# Mutations at the interface between an antibody Fv and an MFS transporter

The target is an MFS transporter from Actinomycetes, possibly a single domain of it, with the sequence: MHWPAPVMVLDPSASTGPVLVTVEYRVPADHADAFTDAMEAVGRSRLRTGALRWDLFRDGSQPDTYLEVFAVAPWEEHERQHSGRLTGYDRSAEEKARSLLDPGHPFKVSHYLPARRNSG

The starting Fv, numbered sequentially along each chain, is: VH: QVQLQQSGAELAKPGASVNLSCKASGYTFTDHAIHWVKQRPGQGLEWIGYIYPKDGSTSYNQQFKDKATLTADKSSSTAYMQLSRLTYEDSSVYYCARQGVFSDDDDEAHHVWGTGTTVTVSS VL: DVLMTQIPLSLPVSLGDQASISCRSSQNLVYSNGKNYLEWYLQKPGQSPKLLIYKASNRASGVPDRFSGSGSGTDFTLKISRVEAEDLGVYYCFQTFHYPRTFGSGTKLEIK

A model of the two together, with the target as the first chain:
């Protein structure tokens, strides 16, 4: 697993739509290019292992803050992505990206479920 | 207990290089960044940069990018700063400091500073 | 670079007085988690700096409760409710959000 198991208040198994995953990073200014390069490999890994799309953005008001955004199929598929599809190359790409972060600001993972609940 | 023991005073000539050491004890060296700070006599503090000993990654204040080189030796739990092409303006006290860990349990967030190394550049 | 402005630069006091030191950042120090990445340090003569306050308002371990930090965004204050002799020295604010990290110019707390 690349990050701690999420604390979920809502039941993700009750959703039929995609889960949006965001990862917020603080990156020292002199790591910007290296981090972006490393994250391209991370993005390819996410797409290879089931993400429906992937993007990386910078916060326009806090330029050293980055947001990785990707959508995955329902929660059970997202859990499988975390548990077993990664190669040694994929793990190395994530380790490289993590090494470039500000050590005083750990990355933060959020999961967003579709706003509408399943119809009964 | 967490301690950062810094090397002794350095006397150097302009143009030379010096290597300052910061030996850590009382914690897992690879788990915390080591920061370096400059203080000119009777003046304020300037942040130089940090090294994360786990993988050797560094970040520098642009003002010091061509002046300071940060390294770490995991086997001896020692961080190093090399100052190159010394000038009289490099005469200062240099501190190392361990960055604390910020978590939901903030009572473990302790920043620890070394005792400082005085560098004097004179001809 | 983010400029950290401290006022006053020198603060003469009598023991037992309240002291108040201001720090203004040229840029916002609030992160998306709602926390202000601002620290306060005390440096006594001949010693290394010692952390007093982190995240603007949290006292570091072992720091007496006569020290308090407040403020948010760009304006921060350190207060000492009753100055003791051991509190004398130079106080620095330090921002850890923007790169490079930057210190204030310092406030010397001294006896009248």
């Amino acid at each position: 697993m690349h990050w701690p198991a999420p604390v979920m208040v809502l039941d993700p198994s009750a959703s039929t739509g995609p889960v949006l995953v965001t990862v917020e990073y603080r990156v020292p200014a002199d790591h910007a290019d290296a981090f972006t390069d490393a994250m391209e490999a991370v993005g390819r890994s996410r797409l290879r292992t089931g993400a429906l799309r992937w993007d990386l953005f910078r916060d326009g008001s806090q330029p050293d803050t980055y947001l990785e955004v990707f959508a995955v199929a329902p929660w059970e598929e997202h859990e499988r992505q975390h548990s077993g599809r990664l190669t040694g190359y994929d793990r190395s790409a994530e380790e490289k990206a993590r090494s470039l972060l500000d050590p005083g600001h750990p990355f933060k993972v959020s999961h967003y479920l579709p706003a509408r609940r399943n119809s009964g | 207990q967490v301690q950062l023991q810094q090397s002794g005073a350095e006397l150097a000539k302009p143009g030379a290089s010096v290597n300052l050491s910061c030996k850590a004890s009382g914690y897992t060296f690879t788990d915390h960044a080591i920061h370096w700070v400059k203080q000119r006599p009777g003046q304020g503090l300037e942040w130089i940069g940090y090294i994360y000993p786990k993988d050797g990654s560094t970040s520098y204040n642009q003002q010091f990018k061509d002046k300071a080189t940060l390294t770490a030796d995991k086997s001896s739990s020692t961080a190093y700063m090399q100052l190159s092409r010394l000038t009289y303006e490099d005469s200062s006290v240099y501190y190392c400091a361990r960055q604390g860990v910020f978590s939901d349990d903030d009572d473990e967030a302790h920043h620890v500073w070394g005792t400082g190394t005085t560098v004097t550049v004179s001809s | 670079d983010v400029l950290m402005t401290q006022i006053p630069l020198s603060l003469p006091v009598s023991l037992g007085d309240q002291a108040s030191i201001s720090c203004r950042s040229s840029q916002n120090l609030v992160y998306s988690n709602g926390k202000n990445y601002l620290e306060w340090y005390l440096q006594k003569p001949g010693q290394s700096p010692k952390l007093l306050i982190y995240k603007a308002s949290n006292r570091a371990s072992g720091v007496p409760d006569r020290f308090s930090g407040s403020g948010s965004g760009t304006d921060f204050t350190l207060k000492i409710s009753r100055v003791e002799a051991e509190d004398l020295g130079v106080y620095y604010c330090f921002q850890t959000f923007h790169y490079p990290r930057t210190f204030g110019s310092g406030t010397k707390l001294e006896i009248k």

All structures and effects on binding described here come from prediction, and none from laboratory measurement.

## The CDR3 loops and CDR-H2

The first mutant, VH G100A/VL Y99H, is predicted to bind more tightly than the starting design. In CDR-L3, VL Tyr99 packs against target Val27, Pro28, Asp64 and Asp102 and hydrogen-bonds to Asp102. The smaller histidine keeps the contact with Pro28 but otherwise lies against Ala29 and Asp30, where a compact, polar ring may fit better. VH position 100 makes no stable target contact as either residue, although alanine could stiffen CDR-H3. The two contributions cannot be separated, and both mutations are carried into the current lead.

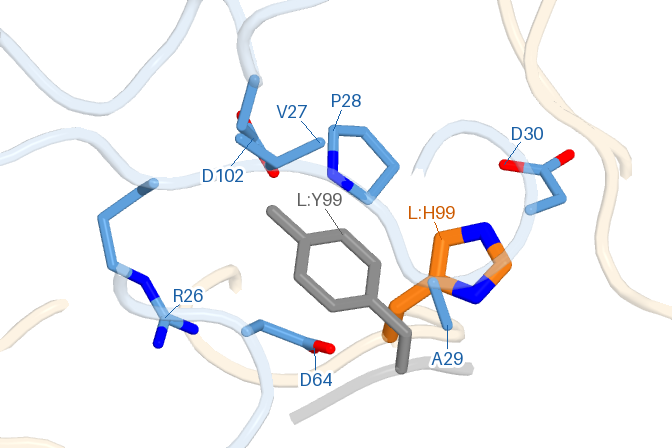
VL Y99H beside target Arg26 to Asp30, Asp64 and Asp102, with the old side chain in gray, the new one in orange and target residues in blue. The close-ups each come from a single predicted structure, whose polar contacts are dashed; the discussion ignores those that don't recur across predictions.

Adding VH S57V/V101I is also expected to help. VH Ser57, in CDR-H2, hydrogen-bonds to the backbone of target Ser99, whereas valine only grazes His31, Ser99 and Leu100. Neither valine nor isoleucine at VH position 101 engages the target consistently. The contacts therefore do not explain the gain, but they suggest that the serine's hydrogen bond is dispensable. This mutant becomes the current lead.

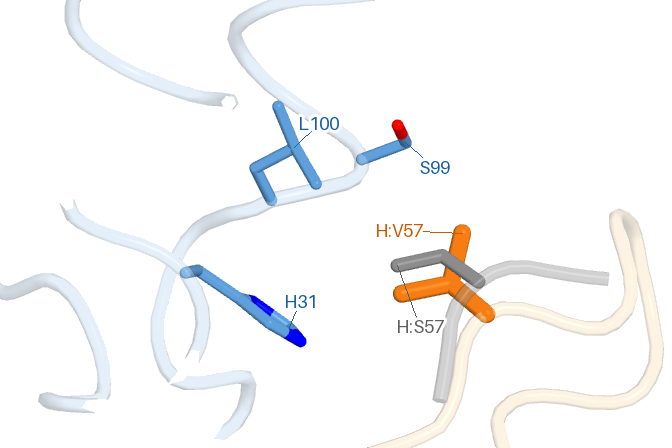
VH S57V with target His31, Ser99 and Leu100.

With VH S59L/F102V, predicted binding is much weaker, and the lead is retained. In the lead, VH Ser59 rests against target Pro28 and hydrogen-bonds to Asp30, while VH Phe102 in CDR-H3 packs against Gly104 and Pro106. The mutant cannot be placed reliably on the target, so its contacts are unknown. Leucine has no hydroxyl to offer Asp30 and needs more room than serine, which may account for the loss, though the smaller side chain at VH position 102 could also contribute.

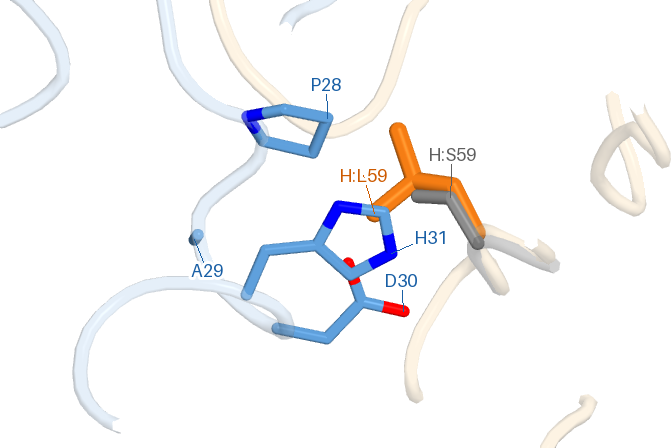
VH S59L laid onto the earlier design's pose, with target Pro28, Ala29, Asp30 and His31.

## VH Phe102 and the surrounding loops

VH F102P/VL V30P leaves predicted binding essentially unchanged and is not adopted. Proline at VH position 102 gives up the packing on target Gly104 and Pro106, while VL Pro30 settles against Gln62, which the valine only brushes. Elsewhere, VH Val57 gains packing on target Leu100 and VL Asn33 on Lys108, but VL Tyr31 loses its packing on Glu24 and Arg26. Either these changes offset one another, or the lost aromatic contacts contribute little.

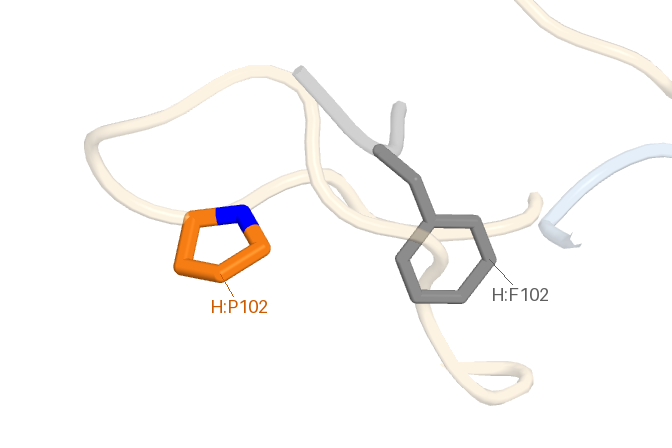
VH F102P, with the old binder laid onto the new pose and no target residue close enough to be drawn.

The mutant VH Y50L/VL Y31W is predicted to bind more weakly than the current lead, which stays in place. Originally, VH Tyr50 packs on target Pro28 and Pro103, and VL Tyr31 on Glu24 and Arg26. The mutant docks differently, with its leucine against target Gly50 and its tryptophan against Arg53, Trp54, Asp55 and Val69. Aromatic faces pair well with proline rings, so removing Tyr50 may release an anchor. The bulkier tryptophan could equally favor the other site.

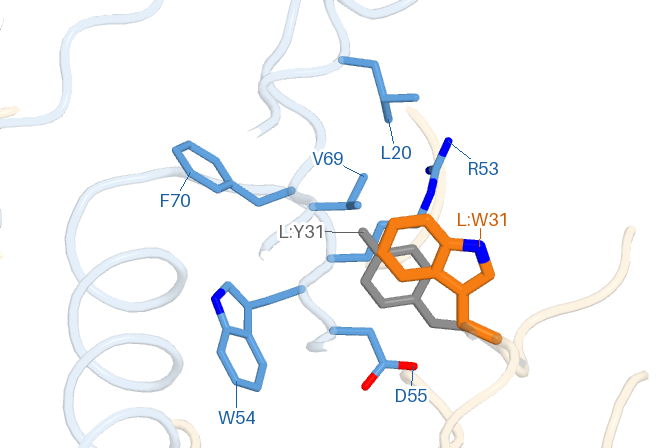
VL Y31W, with the old binder laid onto the new pose, near target Leu20, Arg53, Trp54, Asp55, Val69 and Phe70.

VH F102Y/VL H98R is expected to hurt considerably and is discarded. No dependable arrangement of the complex emerges. The tyrosine adds a hydroxyl to the ring that packs on target Gly104 and Pro106, and the arginine replaces a CDR-L3 histidine that lightly contacts target Arg26. Repulsion between the arginines is a plausible cause, but a poorly accommodated hydroxyl cannot be excluded.

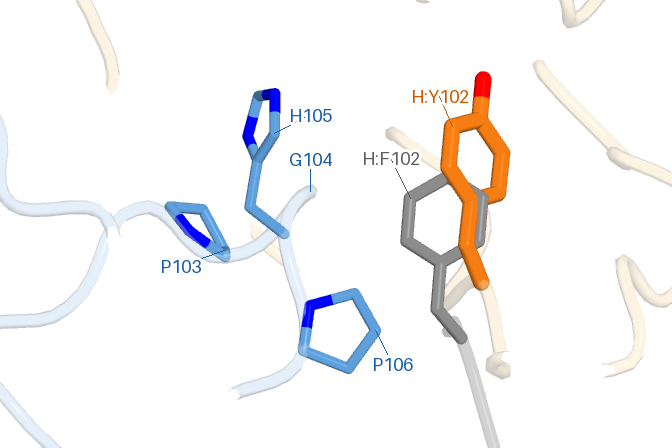
VH F102Y laid onto the earlier design's pose, with target Pro103, Gly104, His105 and Pro106.

For VH Y50V/F102M, the prediction is much weaker binding, so the lead stands. The Fv again takes a different pose. VH Val50 only skims target Ser99 instead of packing on Pro28 and Pro103, and VH Met102 leaves Gly104 and Pro106 for marginal contact with Thr87, Gly88 and Arg91. Both aliphatic replacements of Tyr50 thus accompany a change of pose. This suggests that its ring helps position the Fv, although neither replacement is tested alone.

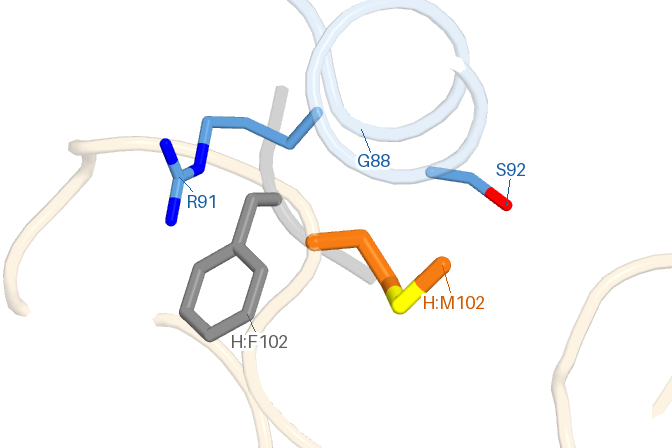
VH F102M, with the old binder laid onto the new pose, near target Gly88, Arg91 and Ser92.

## Polar contacts and the light-chain loops

VH V57T/VL Y31T is predicted to bind about as well as the current lead and is not carried forward. VH Thr57 trades the valine's faint contacts for a hydrogen bond to target Lys96, while VL Thr31 lacks the tyrosine's packing on Glu24 and Arg26. In addition, VH Asp55 forms a salt bridge with target Lys96, VH Tyr52 packs on Ser99, and VH Ile101 packs on Pro103. These new contacts bring no net benefit, perhaps because exposed polar groups are already well satisfied by water. The ring of VL Tyr31 appears to be replaceable.

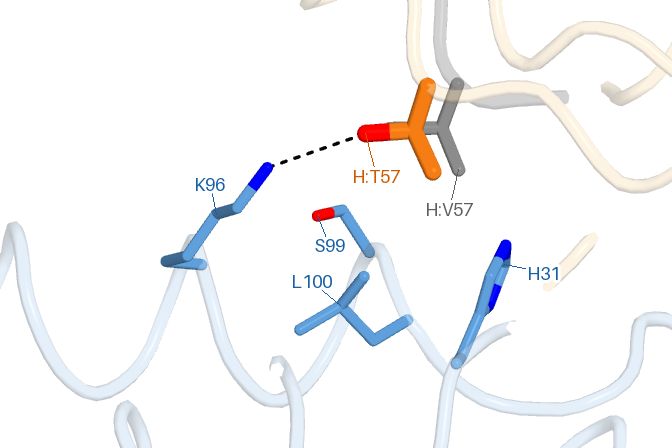
VH V57T with target His31, Lys96, Ser99 and Leu100.

Little difference in binding is expected from VL S32Q/R101K, and the lead is kept. Lysine preserves the salt bridge that VL Arg101 makes with target Asp102, suggesting that positive charge matters more here than the exact side chain. In CDR-L1, Gln32 packs against target Glu24 in place of the serine's hydrogen bond, and VL Val30 gains a backbone hydrogen bond to Gln62. The Fv seems to have some latitude around Glu24.

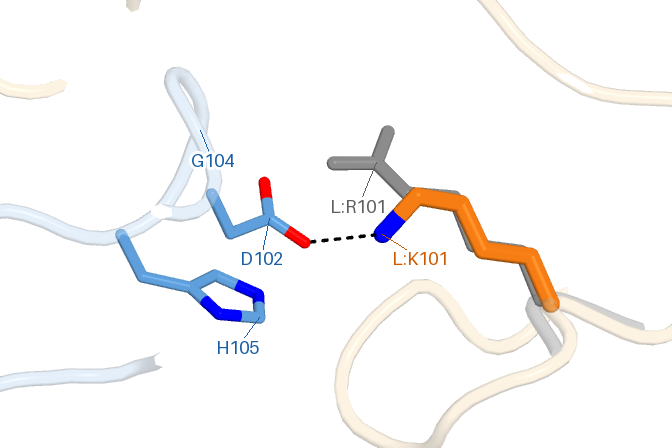
VL R101K with target Asp102, Gly104 and His105.

The combination VH F102T/VL T96Y is predicted to bind far more weakly and is rejected. VH Thr102 has no lasting contact to replace the phenylalanine's packing. VL Tyr96 keeps the threonine's backbone hydrogen bond to target His105 and adds packing on Gly104, but the pose shifts. VH Tyr50 loses its packing on target Pro28, and VL His99 on Pro28 and Ala29. Since the Pro102 mutant tolerates losing the phenylalanine's contacts, one reasonable inference is that the large residue at VL position 96 levers the Fv away from Pro28.

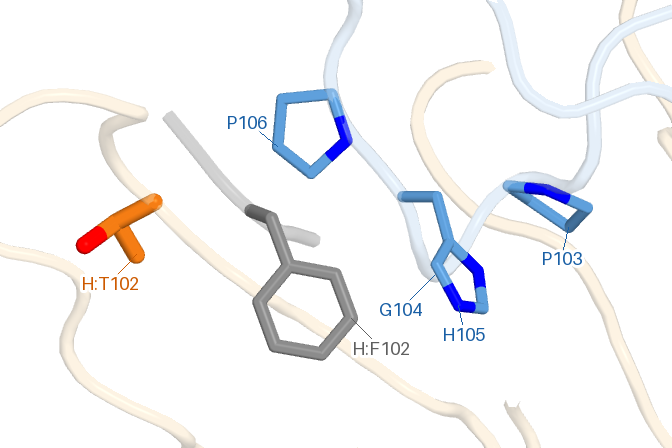
VH F102T with target Pro103, Gly104, His105 and Pro106.

A large fall in predicted binding follows VH F102Y/VL R101D, which leaves the lead unchanged. The mutant has no credible docked position. Aspartate at VL position 101 cannot form the salt bridge with target Asp102 and would put like charges face to face, in contrast to the tolerated lysine. That is the likeliest explanation, but the tyrosine introduced near target Gly104 and Pro106 also occurs in an earlier unfavorable mutant and may share responsibility.

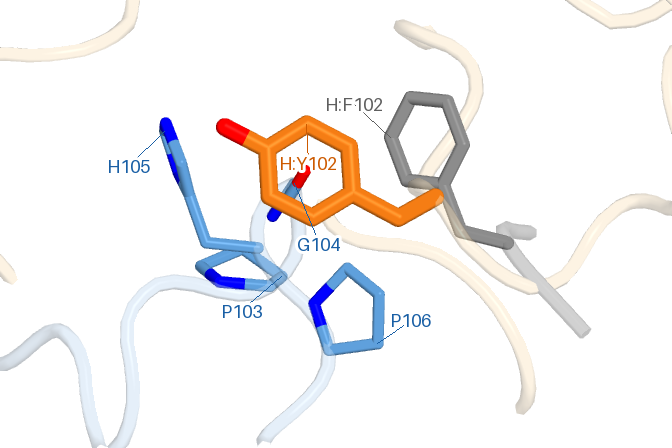
VH F102Y laid onto the earlier design's pose, with target Pro103 to Pro106.

## CDR-H2, CDR-L1 and CDR-H3

VH S59I/VL Y37F is expected to hurt binding severely and is set aside. Its placement on the target is too uncertain to assign contacts. Phenylalanine retains the ring with which VL Tyr37 packs on target His105, losing only the hydroxyl. Isoleucine is the more drastic change, putting a branched hydrocarbon where VH Ser59 fits against Pro28 and bonds to Asp30. Together with the Leu59 mutant, this points to a preference for a small polar residue, although each case includes a second mutation.

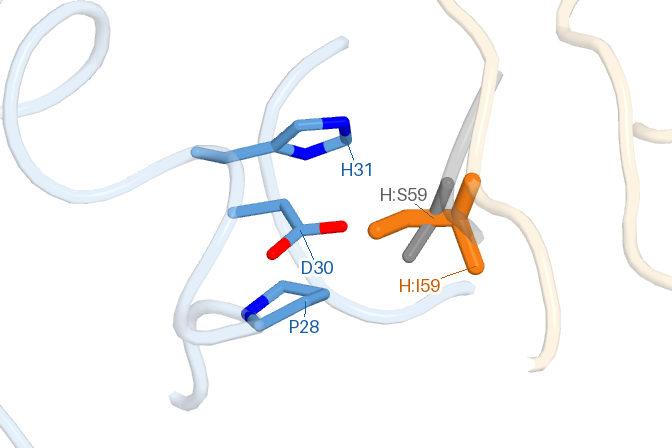
VH S59I with target Pro28, Asp30 and His31.

The Fv carrying VH Y50F/VL S32E is predicted to bind much more weakly, and the lead remains as it is. Here too, the bound position is unresolved. Phenylalanine could in principle still pack on target Pro28 and Pro103, but it lacks the hydrogen-bonding capacity of VH Tyr50. Glutamate brings a negative charge to where VL Ser32 hydrogen-bonds to target Glu24. Because neutral glutamine is tolerated there, repulsion is a likely factor, possibly compounded by the missing hydroxyl.

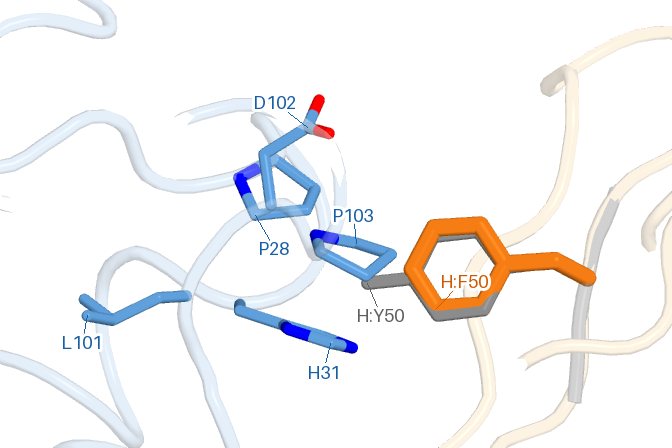
VH Y50F laid onto the earlier design's pose, with target Pro28, His31, Leu101, Asp102 and Pro103.

Tighter binding is predicted for VH E108D/VL Y31D, which becomes the current lead. VH position 108, in CDR-H3, has no persistent target contact before or after mutation. VL Asp31 gives up the tyrosine's packing on target Glu24 and Arg26 and makes no stable contact of its own, but nearby VL Asn33 now packs against and hydrogen-bonds to target Lys108. A short acidic residue may let CDR-L1 settle toward that lysine while complementing its charge. Size alone seems insufficient, since the Thr31 mutant shows no gain, and an indirect effect of VH Asp108 remains possible.

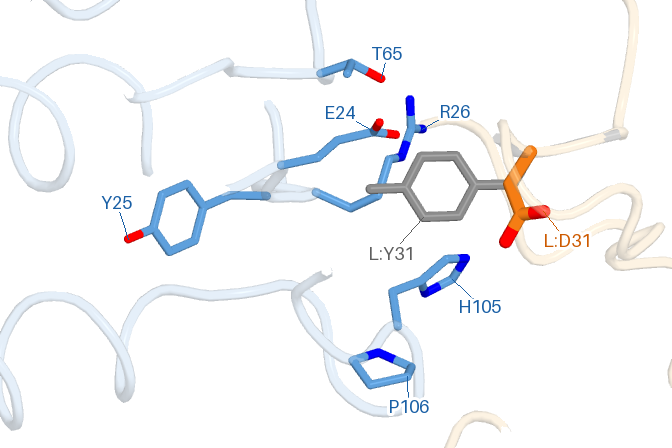
VL Y31D with target Glu24, Tyr25, Arg26, Thr65, His105 and Pro106.

Against this lead, VH T58E/F102I is expected neither to help nor to hurt, and it is not adopted. VH position 58 hydrogen-bonds to target His31 through its own backbone, so glutamate preserves the interaction. VH Ile102 only grazes Gly104 and Pro106, whereas the phenylalanine packs on Gly104, and VH Ser59 loses its packing on Pro28. As with proline, an aromatic ring at VH position 102 appears unnecessary.

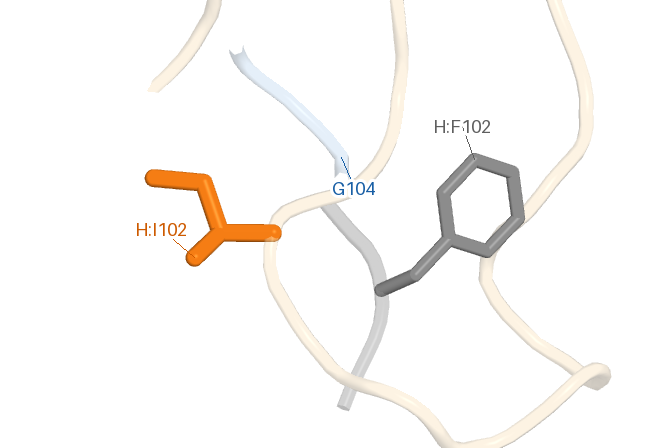
VH F102I, with the old binder laid onto the new pose, beside target Gly104.

## The interface as a whole

The best design overall carries VH S57V/G100A/V101I/E108D and VL Y31D/Y99H. It is predicted to bind far more tightly than the starting Fv, with moderate confidence in the modelled interface.

Its sequence is: VH: QVQLQQSGAELAKPGASVNLSCKASGYTFTDHAIHWVKQRPGQGLEWIGYIYPKDGVTSYNQQFKDKATLTADKSSSTAYMQLSRLTYEDSSVYYCARQAIFSDDDDDAHHVWGTGTTVTVSS VL: DVLMTQIPLSLPVSLGDQASISCRSSQNLVDSNGKNYLEWYLQKPGQSPKLLIYKASNRASGVPDRFSGSGSGTDFTLKISRVEAEDLGVYYCFQTFHHPRTFGSGTKLEIK

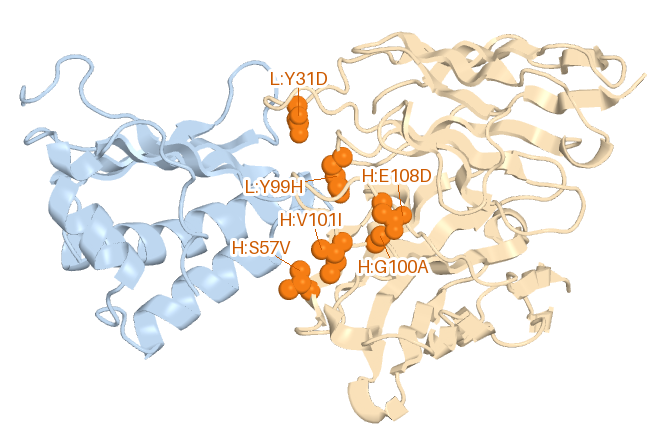
The whole final complex, with the target in pale blue, the binder in pale orange and side chains that differ from the start as orange spheres.

The predictions favor a binder that holds target Pro28 to Asp30 together with the loop from Leu101 to His105. VH Tyr50 spans both, packing on Pro28 and Pro103 and hydrogen-bonding to the Leu101 backbone, which suits an aromatic residue with a hydroxyl. Small, polar VH Ser59 and compact VL His99 meet Pro28 and Asp30. Target Asp102 calls for arginine or lysine at VL position 101. VH Ala33 and Gln99 support Pro103, while the rings of VL Tyr37 and Phe97 cover His105, with Phe97 also contacting Arg26 and Gln62.

At the periphery, the predictions favor a neutral polar residue at VL position 32 facing target Glu24, and VL Asp31 alongside the contact between VL Asn33 and target Lys108. VH positions 57, 58 and 102 allow some variation. Because all mutations are tested in pairs, the cautions are inferences: avoid acidic residues opposite target Glu24 or Asp102, arginine beside target Arg26, large hydrophobic residues at VH position 59, added bulk at VL position 96, and replacement of VH Tyr50.